# Designing a nanobody against an Alternaria TUDOR domain protein

The target is the hypervirulence associated protein TUDOR domain-containing protein from the Alternaria alternata complex.

Target sequence: MSSQATIPEGERKKANVARDANAAERVAGFKVGDKVKMKVIESLEDGSTRTSFRTFTISTAHDNGLRWVYQLSNSEGSLHEDGARFPETELKAA

Starting nanobody, numbered sequentially along the chain: QVQLQESGGGLVQAGGSLRLSCAASGSVSNIEIMGWYRQAPGKQRELVAAIDDDGDPDYANSVKGRFTISRDNAANTVYLQMNSLKPEDTAVYYCNVNVQVSDDKNKDYWGQGTQVTVSS

Computed backbone of the complex, before any changes:
Amino acid sequence: MSSQATIPEGERKKANVARDANAAERVAGFKVGDKVKMKVIESLEDGSTRTSFRTFTISTAHDNGLRWVYQLSNSEGSLHEDGARFPETELKAA
Amino acid sequence: QVQLQESGGGLVQAGGSLRLSCAASGSVSNIEIMGWYRQAPGKQRELVAAIDDDGDPDYANSVKGRFTISRDNAANTVYLQMNSLKPEDTAVYYCNVNVQVSDDKNKDYWGQGTQVTVSS
């Protein structure tokens, strides 16, 4: 059974939940320095938008008590979406 | 480079159906996203539907439940099944192929466009 990645960008808020008994088996799918790709919506010069993949580097990995979430950096080292955290379901190995 | 061949547009009465096809040829080994966009006179081009190489689709809200995007990766071809067509679906429909050329850079290829006209 696969997890469906339906909602990505609300993960910046902390999930302050009690640690459950299965949390010790939660293994990060990515580590700092890994290259990943993610769908983004980009504006073109004519004002229209389109979906593309971008490749990022994992900058941080955090277990928020429910799932692993990641901050991503671009090739210039800047954090994507001002440091927003993204769940593994939005990421593919590059 | 990538060349796109669109087909399937035309004139149809409201409530009818059309199926668009777009075949990509040339340097097609790294096509990640294929999709359909449309532009009506006086409006900006807008997303209709896009589909990635894993088969995960995205749809504009205005077409959800009526349009279905699909993709044949072996043929590098994307399809748009358009059902329950309405006059407001009248537009030129463009195939788009997006390939990643580097970590931060993508290249778009666009078809010539095919007219879809839905009469009331």

All structures and binding changes described here are computed predictions, not laboratory observations.

## Round 1

Q: The starting binder has no reliable docked position, so the contacts of its CDR3 residue Asp108 are unknown. Is Asp108 to Tyr predicted to give a better, worse or equivalent binder?

A: A worse binder, so the starting design remains the parent, the best design so far. The variant cannot be placed reliably either, which leaves the drop unexplained.

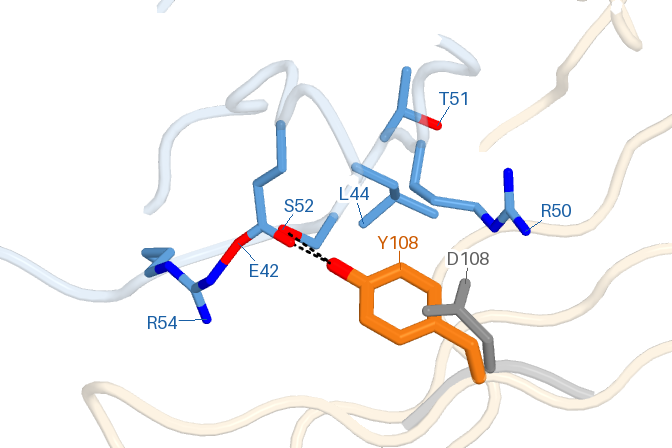
Asp108 to Tyr, with the old side chain in gray, the new one in orange, and target residues including Arg50, Ser52 and Arg54 in blue. Dashes in these pictures mark polar contacts in a single prediction; the text counts only contacts that most of the models share.

## Round 2

Q: The binder's Glu32, in CDR1, also has no known partner. Does Glu32 to Tyr strengthen predicted binding?

A: No, predicted binding gets weaker, and the parent stays. The swap trades a negative charge for an aromatic ring, but there is no dependable complex to show why that matters.

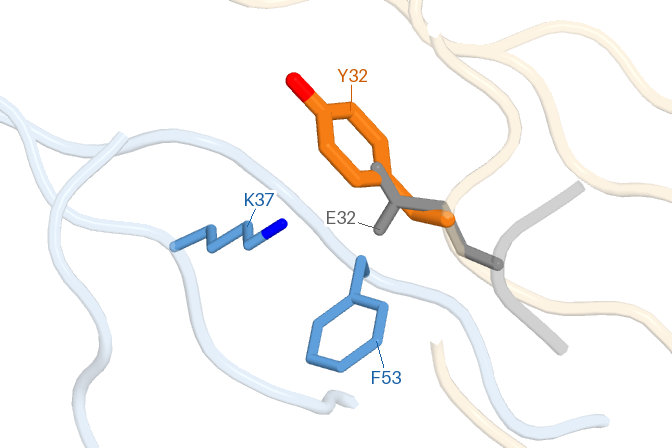
Glu32 to Tyr, with target Lys37 and Phe53.

## Round 3

Q: The contacts of the binder's Asp103, in CDR3, are unresolved. Would you expect Asp103 to Glu to help it engage the target?

A: No, it is expected to hinder engagement and is dropped. Docking remains uncertain. Since the charge is unchanged, the extra length of glutamate may be the drawback.

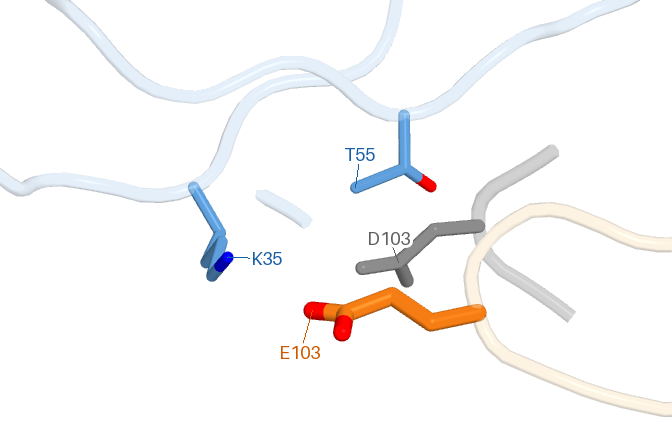
Asp103 to Glu, with target Lys35 and Thr55.

## Round 4

Q: Asn98 to Asp and Lys107 to Ile change binder CDR3 residues whose partners are unknown. Is this variant modelled as a stronger binder than the parent, or a weaker one?

A: A weaker one in the model, and neither swap is kept. The loop becomes more negative, but the binder still has no clear placement, and the effects of the swaps cannot be separated.

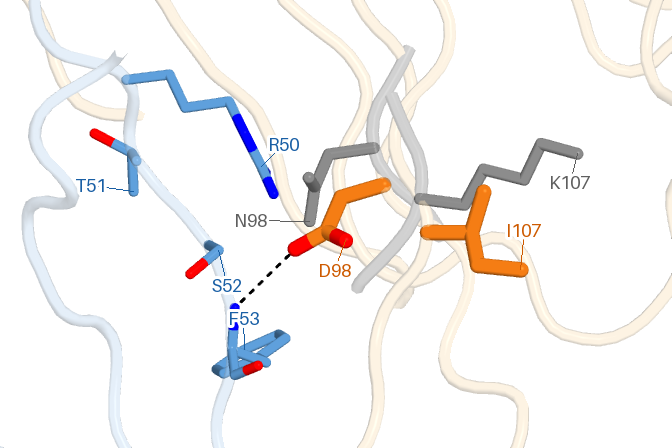
Asn98 to Asp and Lys107 to Ile, with target Arg50 through Phe53.

## Round 5

Q: No contacts can be assigned to the binder's Asp104, in CDR3. Does Asp104 to Glu enhance predicted binding?

A: No, predicted binding is essentially unaltered, and the parent keeps Asp104. The complex is still poorly defined, so this is only weak evidence that either acid serves here.

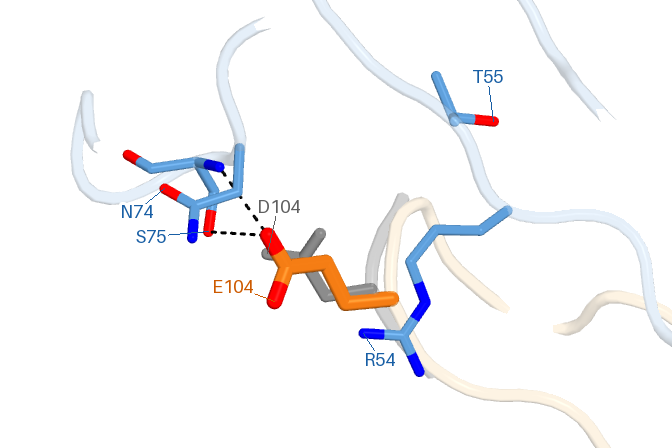
Asp104 to Glu, with target Arg54, Thr55, Asn74 and Ser75.

## Round 6

Q: The binder's Asn30 in CDR1 and Val99 in CDR3 have no established contacts. Do Asn30 to Ser and Val99 to Ile together push predicted affinity up or down?

A: Up, by prediction, and this variant becomes the parent. The binder now docks in a credible position, although neither Ser30 nor Ile99 touches the target consistently. They may help indirectly by shaping the loops, and neither can be credited alone.

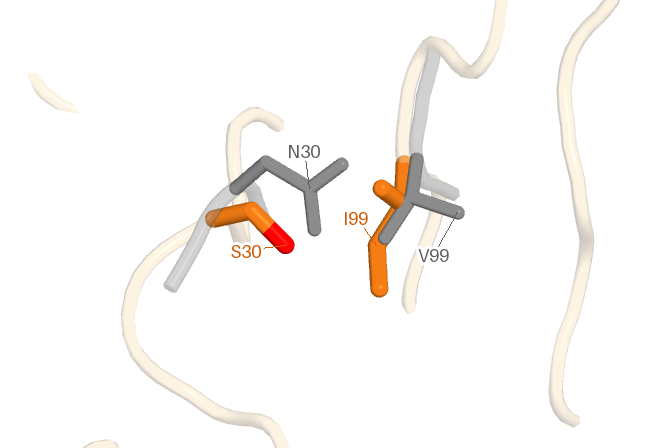
Asn30 to Ser and Val99 to Ile, with no target residue close enough to draw.

## Round 7

Q: The binder's Asp52, in CDR2, rests against target Lys39 and Phe53 and forms salt bridges with Lys39 and Lys92. How does Asp52 to Asn fare: better, worse or equivalent?

A: It gives a far worse predicted binder and is discarded. The variant loses its defined placement. Asparagine is close to aspartate in size but neutral, which suggests that the charge between the target lysines is what counts.

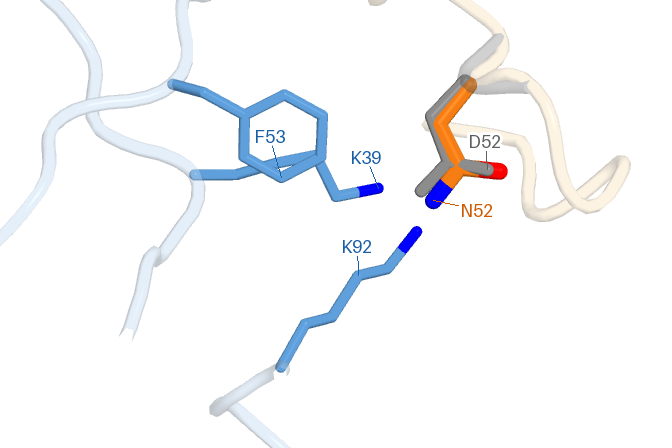
Asp52 to Asn laid onto the parent's pose, with target Lys39, Phe53 and Lys92.

## Round 8

Q: The binder's Ile33, in CDR1, nestles against target Lys39, Thr51, Ser52 and Phe53, while its Asn98 touches target Ser52. Do Ile33 to Val and Asn98 to Thr strengthen binding?

A: No, predicted binding gets much weaker, and the parent stays. Docking becomes unreliable. The shorter valine may leave a gap against the target, but the branched threonine could also be responsible.

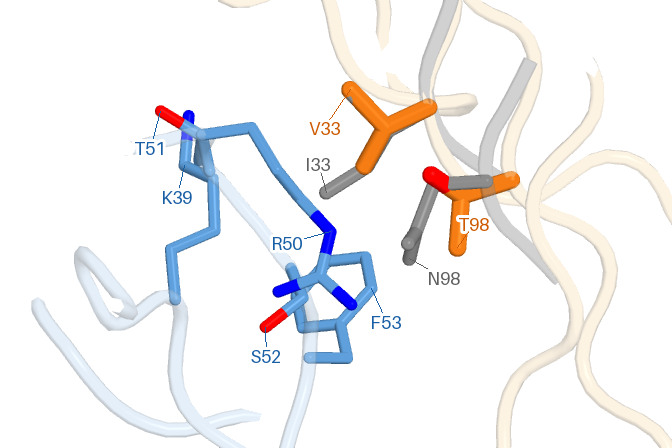
Ile33 to Val and Asn98 to Thr laid onto the parent's pose, with target Lys39 and Arg50 through Phe53.

## Round 9

Q: In this parent, the binder's Glu32 forms a salt bridge with target Lys37 and leans on target Phe53. Would you expect Glu32 to Gln to help engagement?

A: No, it is predicted to hinder engagement severely and is not kept. No trustworthy complex remains. Glutamine preserves the length but removes the charge, so the pairing with Lys37 probably matters. That also fits the setback with tyrosine in round 2.

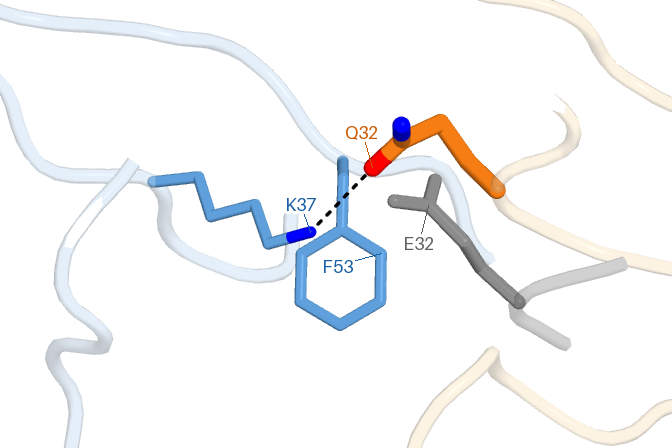
Glu32 to Gln, with target Lys37 and Phe53.

## Round 10

Q: The binder's Asp58, in CDR2, makes a salt bridge with target Lys39, and its Asn98 lies against target Ser52. Do Asp58 to Thr and Asn98 to Tyr make a stronger binder than the parent, or a weaker one?

A: A much weaker one by prediction, so both swaps are dropped. The variant has no settled position. Losing the acid beside Lys39, crowding the interface with tyrosine, or both could explain it.

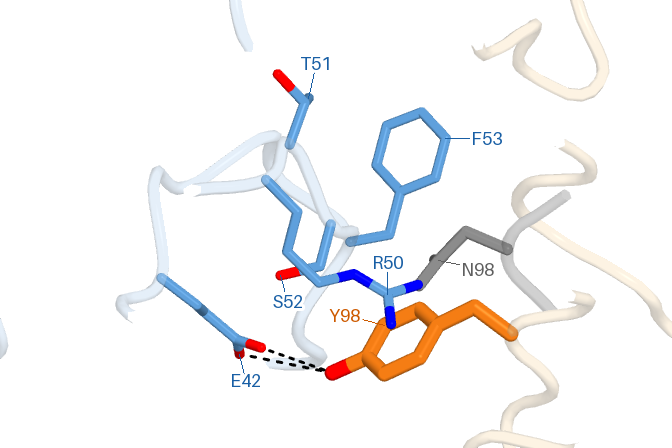
Asn98 to Tyr, with target Glu42 and Arg50 through Phe53.

## Round 11

Q: The binder's Asp53, in CDR2, forms a salt bridge with target Lys92. Does Asp53 to Asn enhance binding?

A: No, computed binding is about the same, and the parent keeps Asp53. Asn53 makes no lasting contact, so this bridge seems dispensable, perhaps because the binder's Asp52 already pairs with the same lysine.

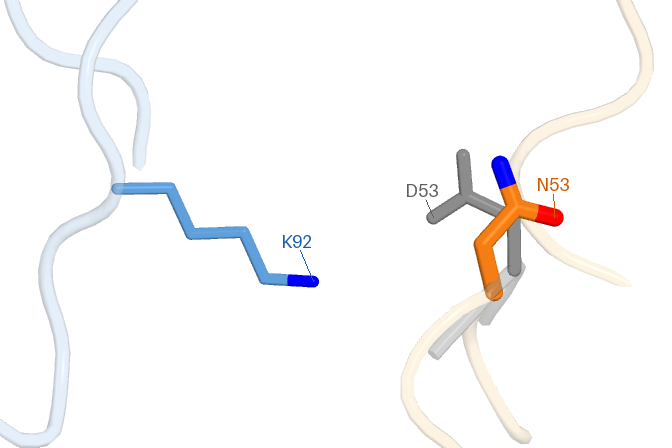
Asp53 to Asn, with target Lys92.

## Round 12

Q: The binder's Asp58 pairs with target Lys39. Its Asp103 forms a salt bridge with target Lys35 and lies against target Thr55, with a hydrogen bond between their backbones. Do Asp58 to Leu and Asp103 to Asn push affinity up or down?

A: Predicted affinity goes sharply down, and the parent stands. The variant cannot be docked with confidence. Asparagine could in principle keep the backbone bond, so lost charge is a likelier cause, though either swap may bear the blame.

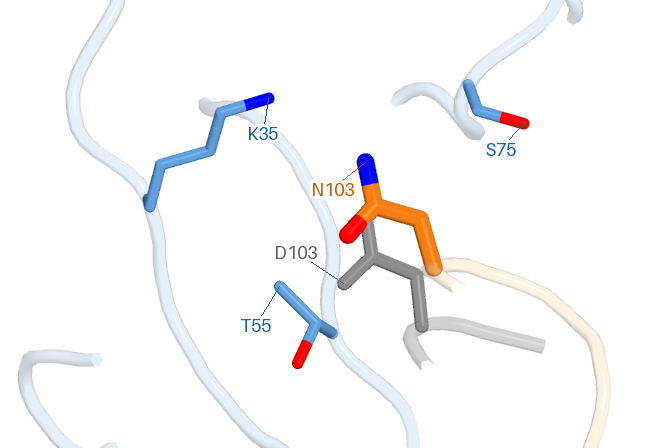
Asp103 to Asn, with target Lys35, Thr55 and Ser75.

## Round 13

Q: The binder's Asn98 sits against Ser52, in a target strand. Does Asn98 to Pro give a better, worse or equivalent binder?

A: A far better predicted binder, which becomes the parent. Pro98 presses against target Arg50 as well as Ser52, and the binder's Glu32 gains packing against target Lys37. Some packing disappears: binder Ile33 and Asn106 no longer rest on Ser52, nor binder Gln100 on target Phe53.

Proline restricts the backbone and may hold CDR3 in a shape that suits the strand. Asp, Thr and Tyr offer no such restraint, although each was tried here only alongside another swap.

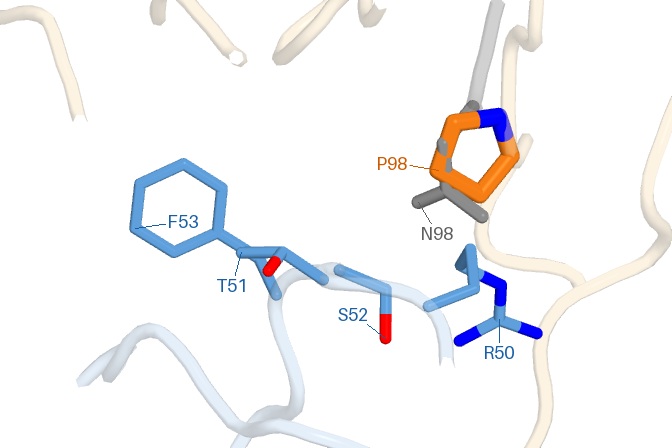
Asn98 to Pro, with target Arg50, Thr51, Ser52 and Phe53.

## Round 14

Q: The binder's Asp104 hydrogen-bonds to Ser75, in a target loop. Does Asp104 to Gln strengthen binding?

A: No, modelled binding gets much weaker, and the swap is rejected. The binder's placement becomes uncertain. Glutamine can still form hydrogen bonds, so the missing charge may be the problem. The similarly sized glutamate was tolerated in round 5, though in a parent with no clear docking.

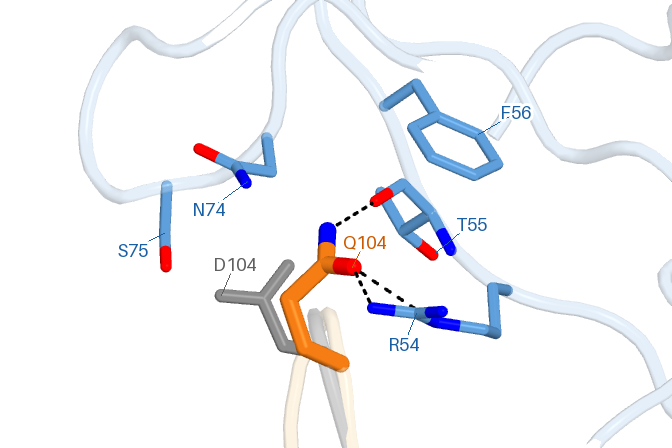
Asp104 to Gln, with target residues including Arg54, Asn74 and Ser75.

## Round 15

Q: The binder's Lys107, in CDR3, has no persistent contact with the target. Would you expect Lys107 to Glu to help engagement?

A: Yes, it is predicted to help, and the variant becomes the parent. Glu107 has no regular partner either, so direct contacts do not explain the gain. Reversing the charge may improve long-range attraction to a target surface rich in lysine and arginine.

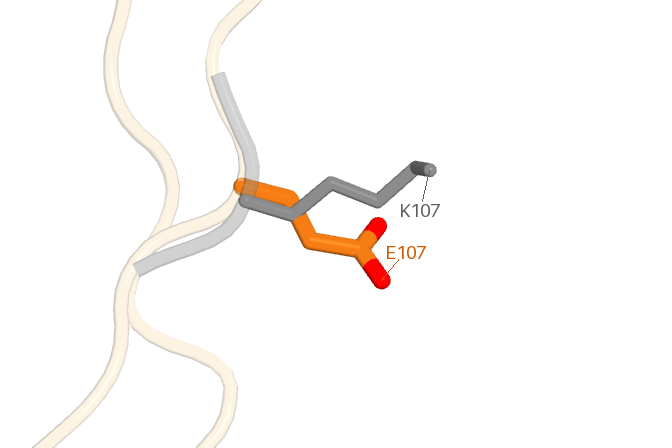
Lys107 to Glu, with no target residue near enough to draw.

## Round 16

Q: The binder's Asp52 still touches target Lys39 and Phe53 and bridges to Lys39 and Lys92. With Pro98 and Glu107 in place, does Asp52 to Asn enhance binding?

A: No, it reduces predicted binding, though less severely than in round 7, and Asp52 stays. Asn52 retains only the packing against Phe53. The binder also loses the salt bridge from Asp54 to target Lys92 and the hydrogen bond from the Asp56 backbone to target Lys39, while its Asp104 gains a hydrogen bond to the backbone of target Ser75. The charge at position 52 thus appears to organize neighbouring CDR2 contacts as well as its own.

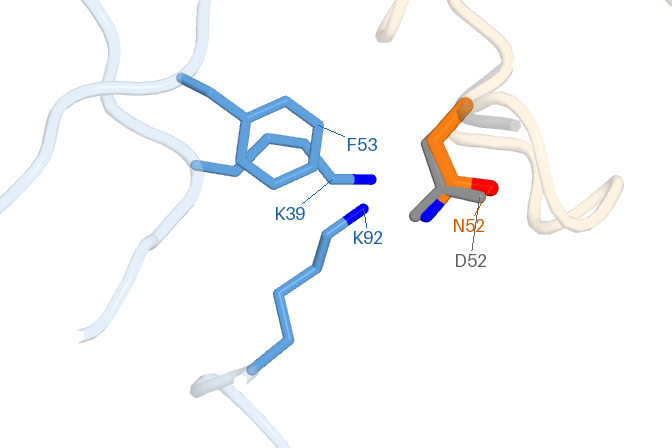
Asp52 to Asn, with target Lys39, Phe53 and Lys92.

## Round 17

Q: In CDR3, the binder's Asn96 only grazes target Arg50 and Thr51. Its Asp104 now has a salt bridge to target Arg54 alongside the hydrogen bond to Ser75. Do Asn96 to Tyr and Asp104 to Phe push affinity up or down?

A: Far down, by prediction, and neither swap is kept. The variant finds no convincing position. Phenylalanine can make neither of the aspartate's polar interactions, which may explain the loss, but a bulky Tyr96 could contribute too.

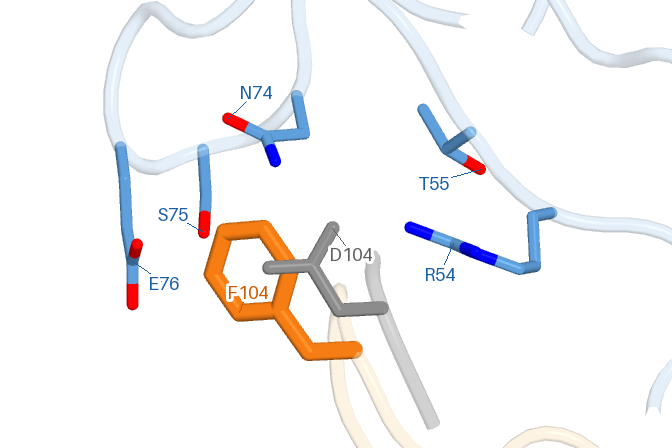
Asp104 to Phe laid onto the parent's pose, with target residues including Arg54 and Ser75.

## The best design and what the predictions favor

The best design is the parent from round 15: QVQLQESGGGLVQAGGSLRLSCAASGSVSSIEIMGWYRQAPGKQRELVAAIDDDGDPDYANSVKGRFTISRDNAANTVYLQMNSLKPEDTAVYYCNVPIQVSDDKNEDYWGQGTQVTVSS

It carries Asn30 to Ser, Asn98 to Pro, Val99 to Ile and Lys107 to Glu. It is predicted to bind far better than the starting nanobody, with moderate confidence in the modelled interface.

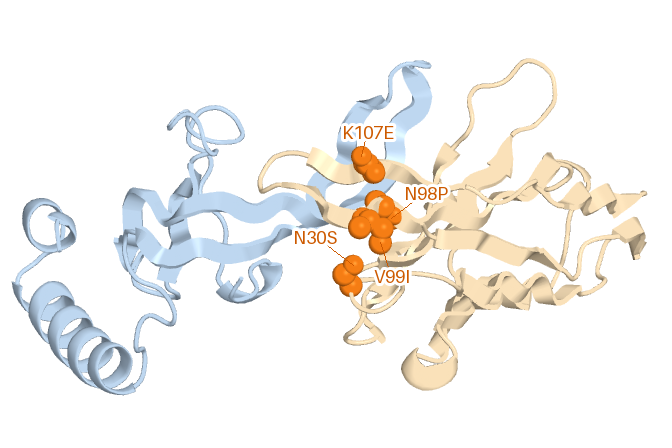
The whole final complex, with the target in pale blue, the binder in pale orange and the side chains that differ from the start as orange spheres.

The predictions favor an acidic binder facing the target's positively charged strands. Single swaps give the clearest support to binder Glu32 against target Lys37, binder Asp52 between target Lys39 and Lys92, and binder Asp104 beside target Arg54 and Ser75. The binder's Asp58, Asp103 and Asp108 pair with target Lys39, Lys35 and Arg50 respectively. They also look worth keeping, though that evidence comes from paired swaps or an undocked parent. Binder Asp53 can lose its charge at little predicted cost.

Along the target strand from Arg50 to Phe53, the model favors compact nonpolar packing, with proline at binder position 98 and, less certainly, isoleucine at 33. The binder's Tyr37, Arg45, Gln100 and Asn106 add polar contacts whose importance is untested. Away from direct contact, the predictions favor Glu107 and the combination of Ser30 with Ile99.

They argue against neutralizing the key acids, even with amides of similar shape, and against lengthening binder Asp103. Aromatic additions also call for caution: every variant with a new ring at binder position 32, 96, 98, 104 or 108 is predicted to bind less well, although the rings at 96, 98 and 104 were never tried alone.